# Mutating a nanobody against a spore coat protein U domain

The target was a spore coat protein U domain-containing protein from Sphingomonadales: MKFSYLFIAASVAALSSTAASAQTTVSNATYVNPANPGNVGTASPTETADFTIQGTVSQACVLGAGGDLNDVNFGTIGIYADATSTVENVFTSVGPANGHTRTNLAGCNTANRMTVRKGNGVDGLVNTTNTGGYDSNVFQANIPYAIAVQYTAGAVGTLVPQASISQFQVSTNEDQDFKENAAWKSGAAFRIDISDPTKALVAGTYSDTVTVELAAI

The starting nanobody, numbered sequentially along its chain, was: QVQLVESGGGLVQPGGSLRLSCAASGFTFSDHLMTWVRQAPGKGPEWIAVIYPKGTSFRTDSTKGRFTISRDNAKNTLYLQMTSLKPEDTALYYCAKAIYVGGEDEIDYRGPGTQVTVSS

Modelled complex:
């Protein structure tokens, strides 16, 4: 222990127990802020640093599972063809019919468009099996149809919509239609209504192919 | 929440007429197809008519043009005009916000229905 008489001032302080000894002690002490290379100005009792954590989720759409969207077969389309028929109504359709198909799995994790398109457009179900010909003023070889599409989604661009039953349609005189949605996931259901045209129907098989497209936008 | 409320049913003689109404709320009525369905005692549900938002409609053959479906999108109301009523038209008539008809599990929403009784 270096018992240095640094307090020789203590004997002076004892005689100067007045204010003079206190001022001498303060004047003998100096704090020097050590220069830190690259630091200037105000000391900070708090430092912060940021780093980023990130990753990516890819856009994805799903439509159906294997075995979904079964074909819709109306079987035999009814026509007037008995002894109570008239020249005006014979071979005309007895009325419209409806069918449906569905998938338990559809949607996108991003903004999307669902489109439904008729392969034959406004002609609808087309008979390509007749080879005998017909008078087109009296008979027709097509049956127009309508489609309704239903699923559970919110509108595109909506931040907080409660997902609700959403529907759009392709009417008998339209080739296709679409609806844009926010991200959604549900089943999707398709109703088909075949019309009862006023002209007589040519014998044969009436068919079309419907394309359903679900695409990210 | 979706609500459908039918009215205009009642007792009518054969050959009479009725106009059924269905008041809709809780969804965008103008975006949806709407359907009239009937259920007679001891029978399953029978599709009567459907109307698309733009007014295209389809009806069952069993009504043979005696029934006309219509809608007023401004009033959120669906209608069924019934004429030349027959005893076999006796049923509970209800409107549905449905894409399917004829499957119990496929009807989204339906009203409680209005009774139509056709008898002498």
């Amino acid at each position: 222990m270096k018992f240095s008489y640094l307090f020789i001032a203590a004997s002076v302080a004892a005689l100067s127990s007045t204010a003079a000894s206190a001022q001498t002690t303060v004047s003998n002490a100096t704090y020097v802020n050590p220069a830190n290379p690259g630091n200037v100005g105000t000391a900070s009792p708090t430092e912060t640093a940021d780093f980023t954590i990130q990753g990516t989720v890819s856009q994805a759409c799903v439509l159906g599972a294997g075995g979904d969207l079964n074909d819709v077969n109306f079987g035999t389309i009814g026509i007037y063809a008995d002894a109570t028929s008239t020249v005006e109504n014979v071979f005309t359709s007895v009325g419209p019919a409806n069918g449906h198909t569905r998938t338990n799995l559809a949607g996108c994790n991003t903004a999307n468009r669902m489109t439904v398109r008729k392969g034959n457009g406004v002609d609808g179900l087309v008979n390509t099996t007749n080879t005998g010909g017909y008078d087109s003023n009296v008979f027709q070889a097509n049956i127009p149809y309508a489609i309704a599409v239903q699923y559970t989604a919110g509108a595109v661009g909506t931040l907080v919509p409660q997902a609700s039953i959403s529907q759009f349609q392709v009417s008998t005189n339209e080739d296709q239609d679409f609806k844009e949605n926010a991200a959604w996931k549900s089943g999707a259901a398709f109703r088909i209504d075949i019309s009862d045209p006023t002209k007589a129907l040519v014998a044969g098989t009436y068919s079309d192919t419907v394309t359903v497209e679900l695409a990210a936008i | 929440q979706v609500q459908l409320v039918e009215s205009g049913g009642g007792l009518v003689q054969p050959g009479g007429s009725l106009r059924l109404s269905c008041a809709a709320s809780g969804f965008t009525f103008s975006d949806h197809l709407m359907t009239w369905v009937r259920q007679a005692p001891g029978k399953g549900p029978e599709w009567i008519a459907v109307i698309y938002p733009k007014g295209t409609s389809f009806r069952t053959d069993s009504t043979k043009g005696r029934f006309t479906i219509s809608r007023d999108n401004a009033k959120n109301t669906l209608y069924l005009q019934m004429t030349s009523l027959k005893p076999e038209d006796t049923a509970l008539y209800y409107c549905a916000k449905a894409i399917y008809v004829g499957g119990e599990d496929e009807i989204d929403y339906r009203g409680p229905g209005t009774q139509v009784t056709v008898s002498s």

All structures and binding outcomes here are predictions from evaluating computer-modelled interfaces, and none was measured.

1. The first mutant changed Ile99 to Val and Tyr100 to Arg in the binder's CDR3 loop. Ile99 had rested against target Ala148, Val149, Gln150, Ala189 and Arg191, and Tyr100 against target His100. Relative to the starting design, the mutations weakened the predicted interaction. No reliable binding pose emerged, but a smaller hydrophobic group and a positive charge near target Arg191 were both plausible causes.

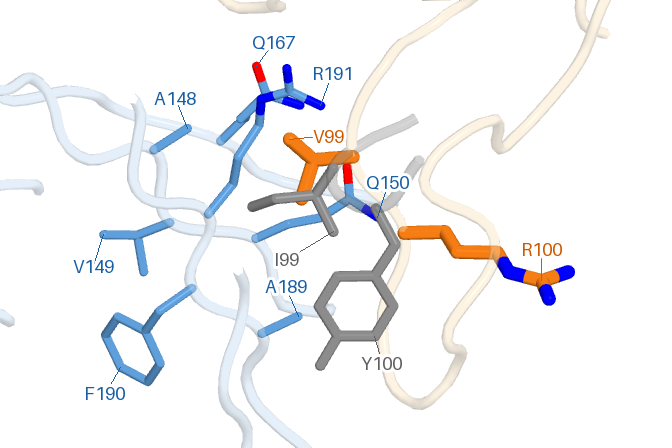
Ile99 to Val and Tyr100 to Arg near target Gln150 and Arg191, with old side chains gray, new ones orange and target residues blue. Each close-up shows one of several predicted models, with close polar atoms joined by dashes; only those that persist from model to model count as bonds in the text.

2. In CDR2, Phe58 to Trp was paired with Arg59 to Thr. Phe58 had nestled among target Pro96, Ala146, Thr172, Asp193, Ile194 and Ser195, while Arg59 grazed Pro96. The modelled complex was likely far looser than with the starting design. The binder could not be placed with confidence, perhaps because tryptophan was too bulky, though losing the arginine may also have mattered.

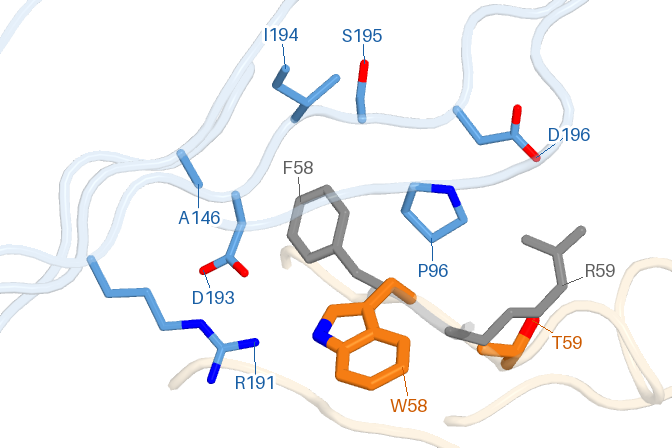
Phe58 to Trp and Arg59 to Thr beside target Pro96, Ala146 and Asp196.

3. Tyr52 to Met and Phe58 to Leu replaced neighboring CDR2 rings. Tyr52 had lain against target Ala146, Ile147, Ala148 and Gln169 and hydrogen-bonded to Asp193. In predicted binding, the starting design held a large advantage. The mutant's pose was uncertain, suggesting that hydrophobic side chains could not stand in for one or both flat rings.

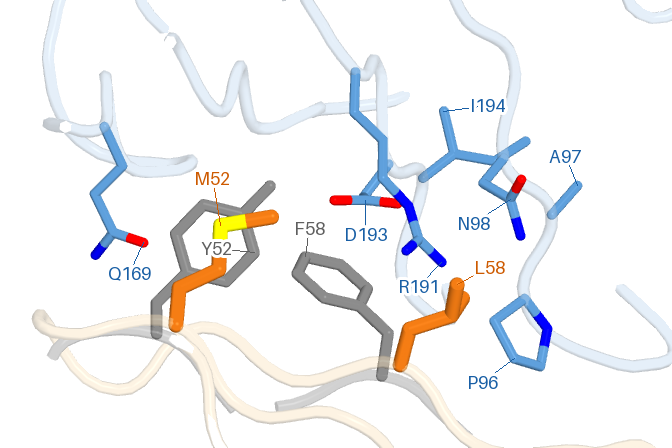
Tyr52 to Met and Phe58 to Leu with target Pro96, Gln169 and Asp193.

4. Asp31 to Glu in CDR1 came with Tyr109 to Arg in CDR3. Asp31 had made a backbone hydrogen bond to target Gln169, and Tyr109 had no lasting contact. The computed complex appeared about as stable as the starting one, so neither mutation was kept. Glu31 preserved the bond, as a backbone interaction would allow, and Arg109 found no steady partner.

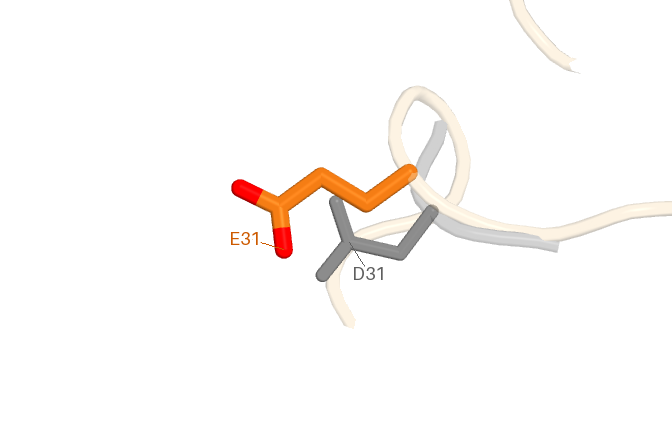
Asp31 to Glu, with no target residue close enough to draw.

5. His32 to Phe in CDR1 was combined with Gly103 to Tyr in CDR3. His32 had leaned on target Gln167, while Gly103 made no persistent contact. Predicted binding improved greatly, and this became the best design so far. Phe32 reached target Ile165 as well as Gln167, whereas Tyr103 had no steady contact in this model. Covering a hydrophobic isoleucine with a nonpolar ring could explain the gain, but neither mutation was tested alone.

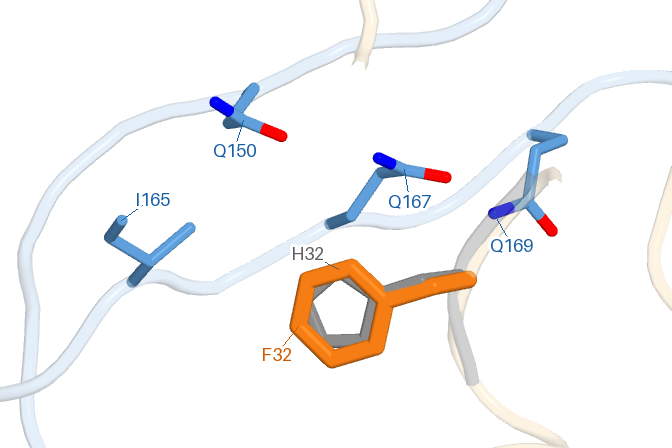
His32 to Phe beside target Ile165 and Gln167.

6. Arg59 to Gln in CDR2 and Lys97 to Gly in CDR3 altered residues that only brushed target Pro96 and Ile165, respectively. Relative to the best design so far, the predicted interaction was neither stronger nor weaker, and the pair was dropped. Gln59 still brushed Pro96, and Gly97 skimmed target Gln150 and Gln167. Such marginal contacts probably contributed little either way.

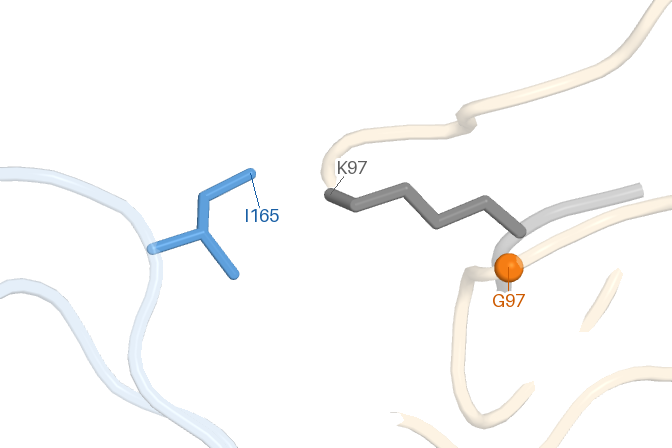
Lys97 to Gly near target Ile165.

7. The next mutant carried Asp31 to Gln and, in CDR3, Asp108 to Phe. Asp31 had its backbone bond to target Gln169, while Asp108, originally hydrogen-bonded to target Gln150, now just grazed Ile165. The modelled complex appeared far less stable than the best design so far. Gln31 kept the backbone bond and Phe108 made no lasting contact, so the contacts did not explain a loss this large.

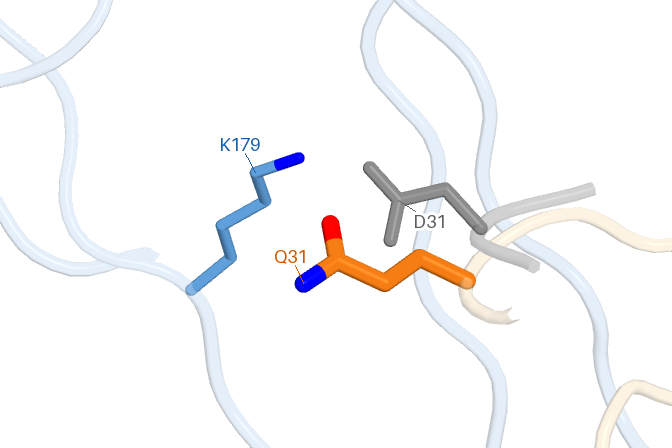
Asp31 to Gln near target Lys179.

8. Tyr100 to Phe and Glu104 to Arg both fell in CDR3. Tyr100 had touched target His100, and Glu104 had no regular partner. The predicted complex was likely tighter than with the best design so far, and both mutations were carried forward. Phe100 settled against target Ala148, Gln150, Ala189 and Arg191, with a backbone hydrogen bond to Gln150, while Arg104 lightly touched target His100. Losing the hydroxyl may have let the ring bury itself against the alanines, although Arg104 could have contributed.

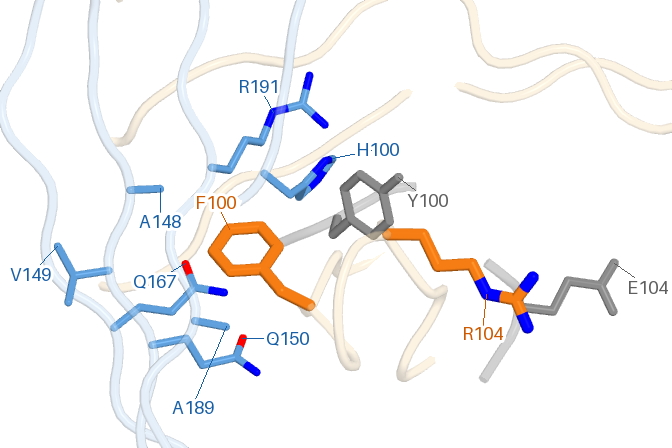
Tyr100 to Phe and Glu104 to Arg with target His100, Ala148, Gln150 and Ala189.

9. Val50 to Leu in CDR2 accompanied Asp105 to Glu in CDR3. Both old residues had pressed against target Arg191, with Asp105 also forming a salt bridge to it and a hydrogen bond to target His100. The advantage in computed binding went to the best design so far, by a wide margin. Glu105 kept only the salt bridge, and Leu50 scarcely met Arg191. Longer side chains probably spoiled a close fit despite their similar chemistry.

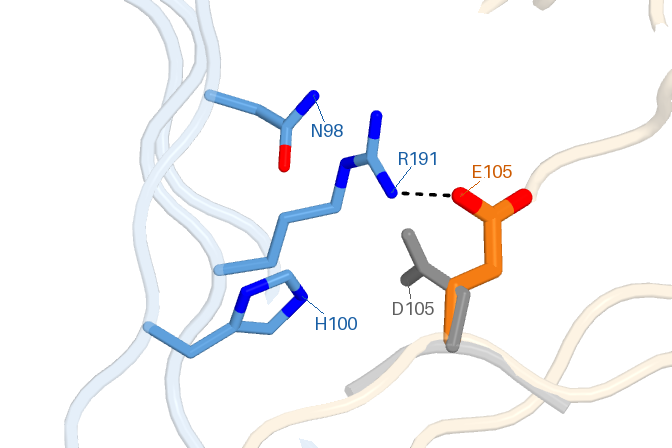
Asp105 to Glu near target Asn98, His100 and Arg191.

10. Phe100 to Tyr and Tyr103 to Gly restored original CDR3 residues. Phe100 had covered the patch around target Ala148 and Ala189, and Tyr103 by now lay along target His100, Thr101 and Arg102, with a backbone hydrogen bond to His100. The predicted complex appeared less stable than the best design so far. Binder Tyr100 returned to target His100, and Gly103 had no steady contact, suggesting that one or both replaced rings had been useful.

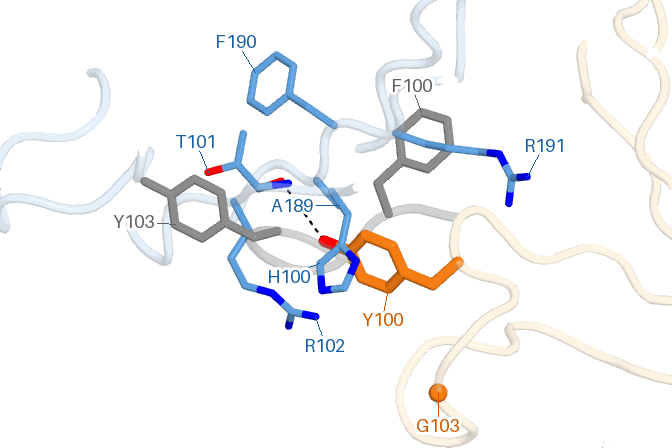
Phe100 to Tyr and Tyr103 to Gly near target His100, Arg102 and Ala189, with the old binder laid onto the new pose.

11. Phe58 to His was joined by Gly102 to Asp in CDR3. Phe58 had occupied the site around target Pro96 and Ala146, and Gly102 had glanced off target Arg102 and Ala189. Predicted binding deteriorated sharply. No dependable pose was found; histidine may have been too polar for that site, or the loop may have needed glycine's flexibility.

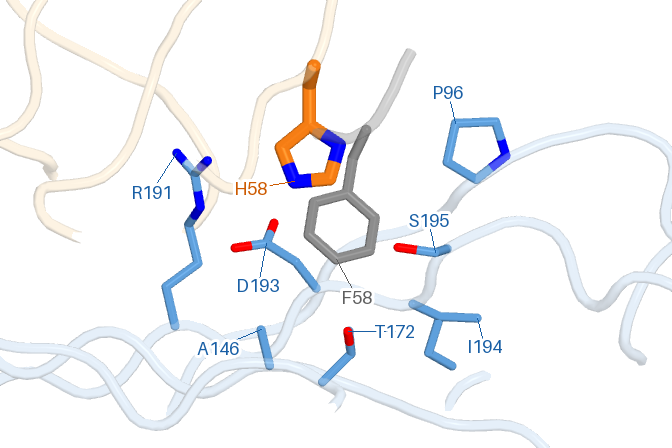
Phe58 to His among target Pro96, Ala146 and Ile194.

12. Phe32 to Asp and Phe58 to Lys introduced charges into CDR1 and CDR2. Phe32 had covered target Ile165 and Gln167, and Phe58 the site around target Pro96. Relative to the best design so far, the computed interaction was much weaker. The binder had no convincing placement, consistent with the cost of pushing charges against largely nonpolar surfaces.

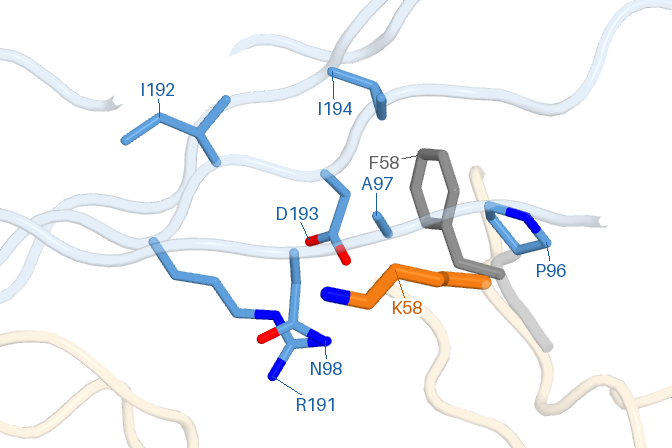
Phe58 to Lys near target Pro96, Arg191 and Asp193, with the mutant laid onto the earlier design's pose.

13. Tyr52 to Glu, made alone, replaced the ring that lay across target Ala146, Ile147 and Ala148 and hydrogen-bonded to Asp193. The modelled complex was likely much looser than with the best design so far. Its pose was unresolved, but glutamate probably both gave up the ring's packing and repelled target Asp193.

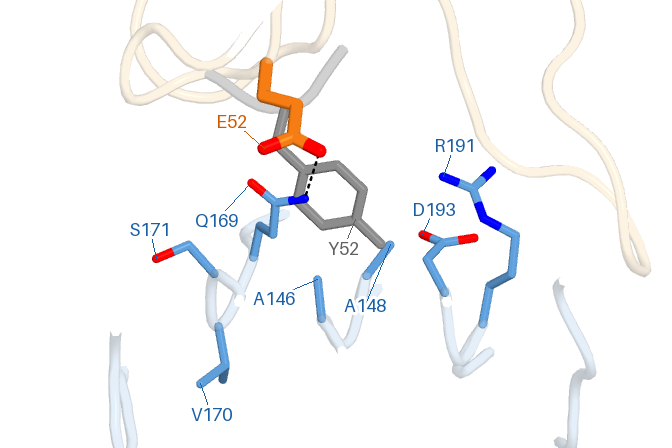
Tyr52 to Glu beside target Ala146, Ala148 and Asp193.

14. Gly102 to Ala and Tyr103 to Arg changed adjacent CDR3 residues. Gly102 had made faint contact with target Arg102 and Ala189, while Tyr103 had lined target His100 through Arg102. Predicted binding favored the best design so far. Ala102 found no steady partner, and binder Arg103 sat close to target Arg102, where the like charges presumably repelled each other.

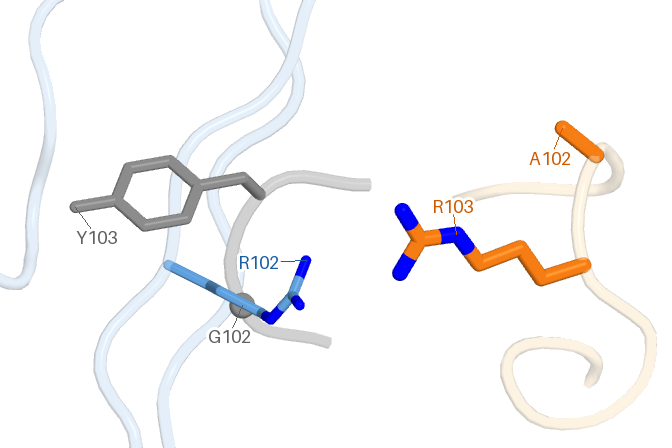
Tyr103 to Arg and Gly102 to Ala near target Arg102, with the old binder laid onto the new pose.

15. Thr56 to Asp changed a CDR2 residue that had rested on target Thr172. The computed complex appeared more stable than the best design so far, and the mutation was kept. Asp56 retained that contact and added hydrogen bonding to Thr172, including its backbone, while binder Lys54 gained contact with target Ser171. The carboxylate likely suited the hydrogen-bond donors of this target loop.

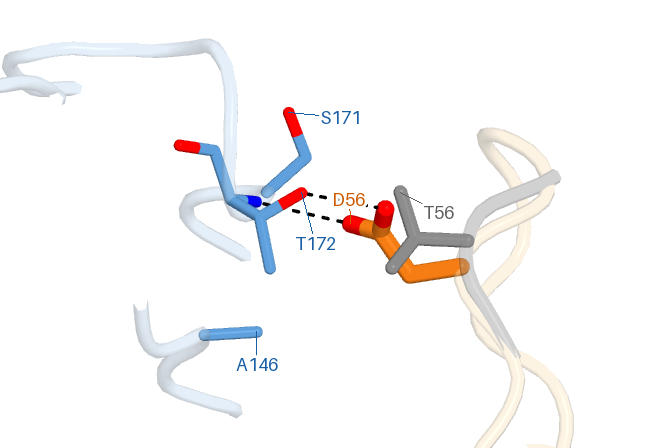
Thr56 to Asp beside target Ser171 and Thr172.

The best design overall, predicted to bind far better than the start, carried His32 to Phe, Thr56 to Asp, Tyr100 to Phe, Gly103 to Tyr and Glu104 to Arg: QVQLVESGGGLVQPGGSLRLSCAASGFTFSDFLMTWVRQAPGKGPEWIAVIYPKGDSFRTDSTKGRFTISRDNAKNTLYLQMTSLKPEDTALYYCAKAIFVGYRDEIDYRGPGTQVTVSS

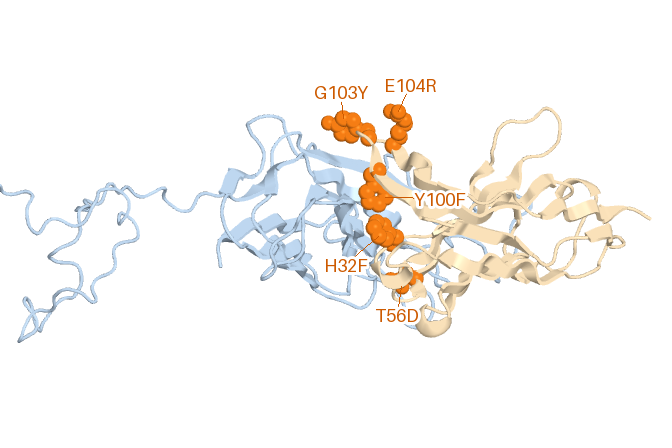
The whole final complex, with the target pale blue, the binder pale orange and side chains that differ from the start as orange spheres.

Against this target, the predictions favored aromatic rings spread across its strands and adjoining loops. Binder Tyr52 and Phe58 anchored CDR2 around target Ala146 and Asp193. Every mutant replacing either fared far worse, though only Tyr52 was changed alone. Binder Phe32 covered target Ile165, Phe100 covered target Ala148 and Ala189, and Tyr103 lined target His100 through Arg102. Each of these arrived with another mutation, so their individual shares remained uncertain.

Around the rings, the models favored short acidic side chains with well-placed partners: binder Asp56 at target Thr172, and binder Asp105 at target His100 and Arg191, with a compact Val50 nearby. They argued against putting charges in place of the rings, especially facing a like charge at target Asp193 or Arg102, and against lengthening binder positions 50 and 105 together. Lightly engaged positions sometimes tolerated change, but the predicted loss from Asp31 to Gln with Asp108 to Phe showed that sparse contacts did not guarantee a safe mutation.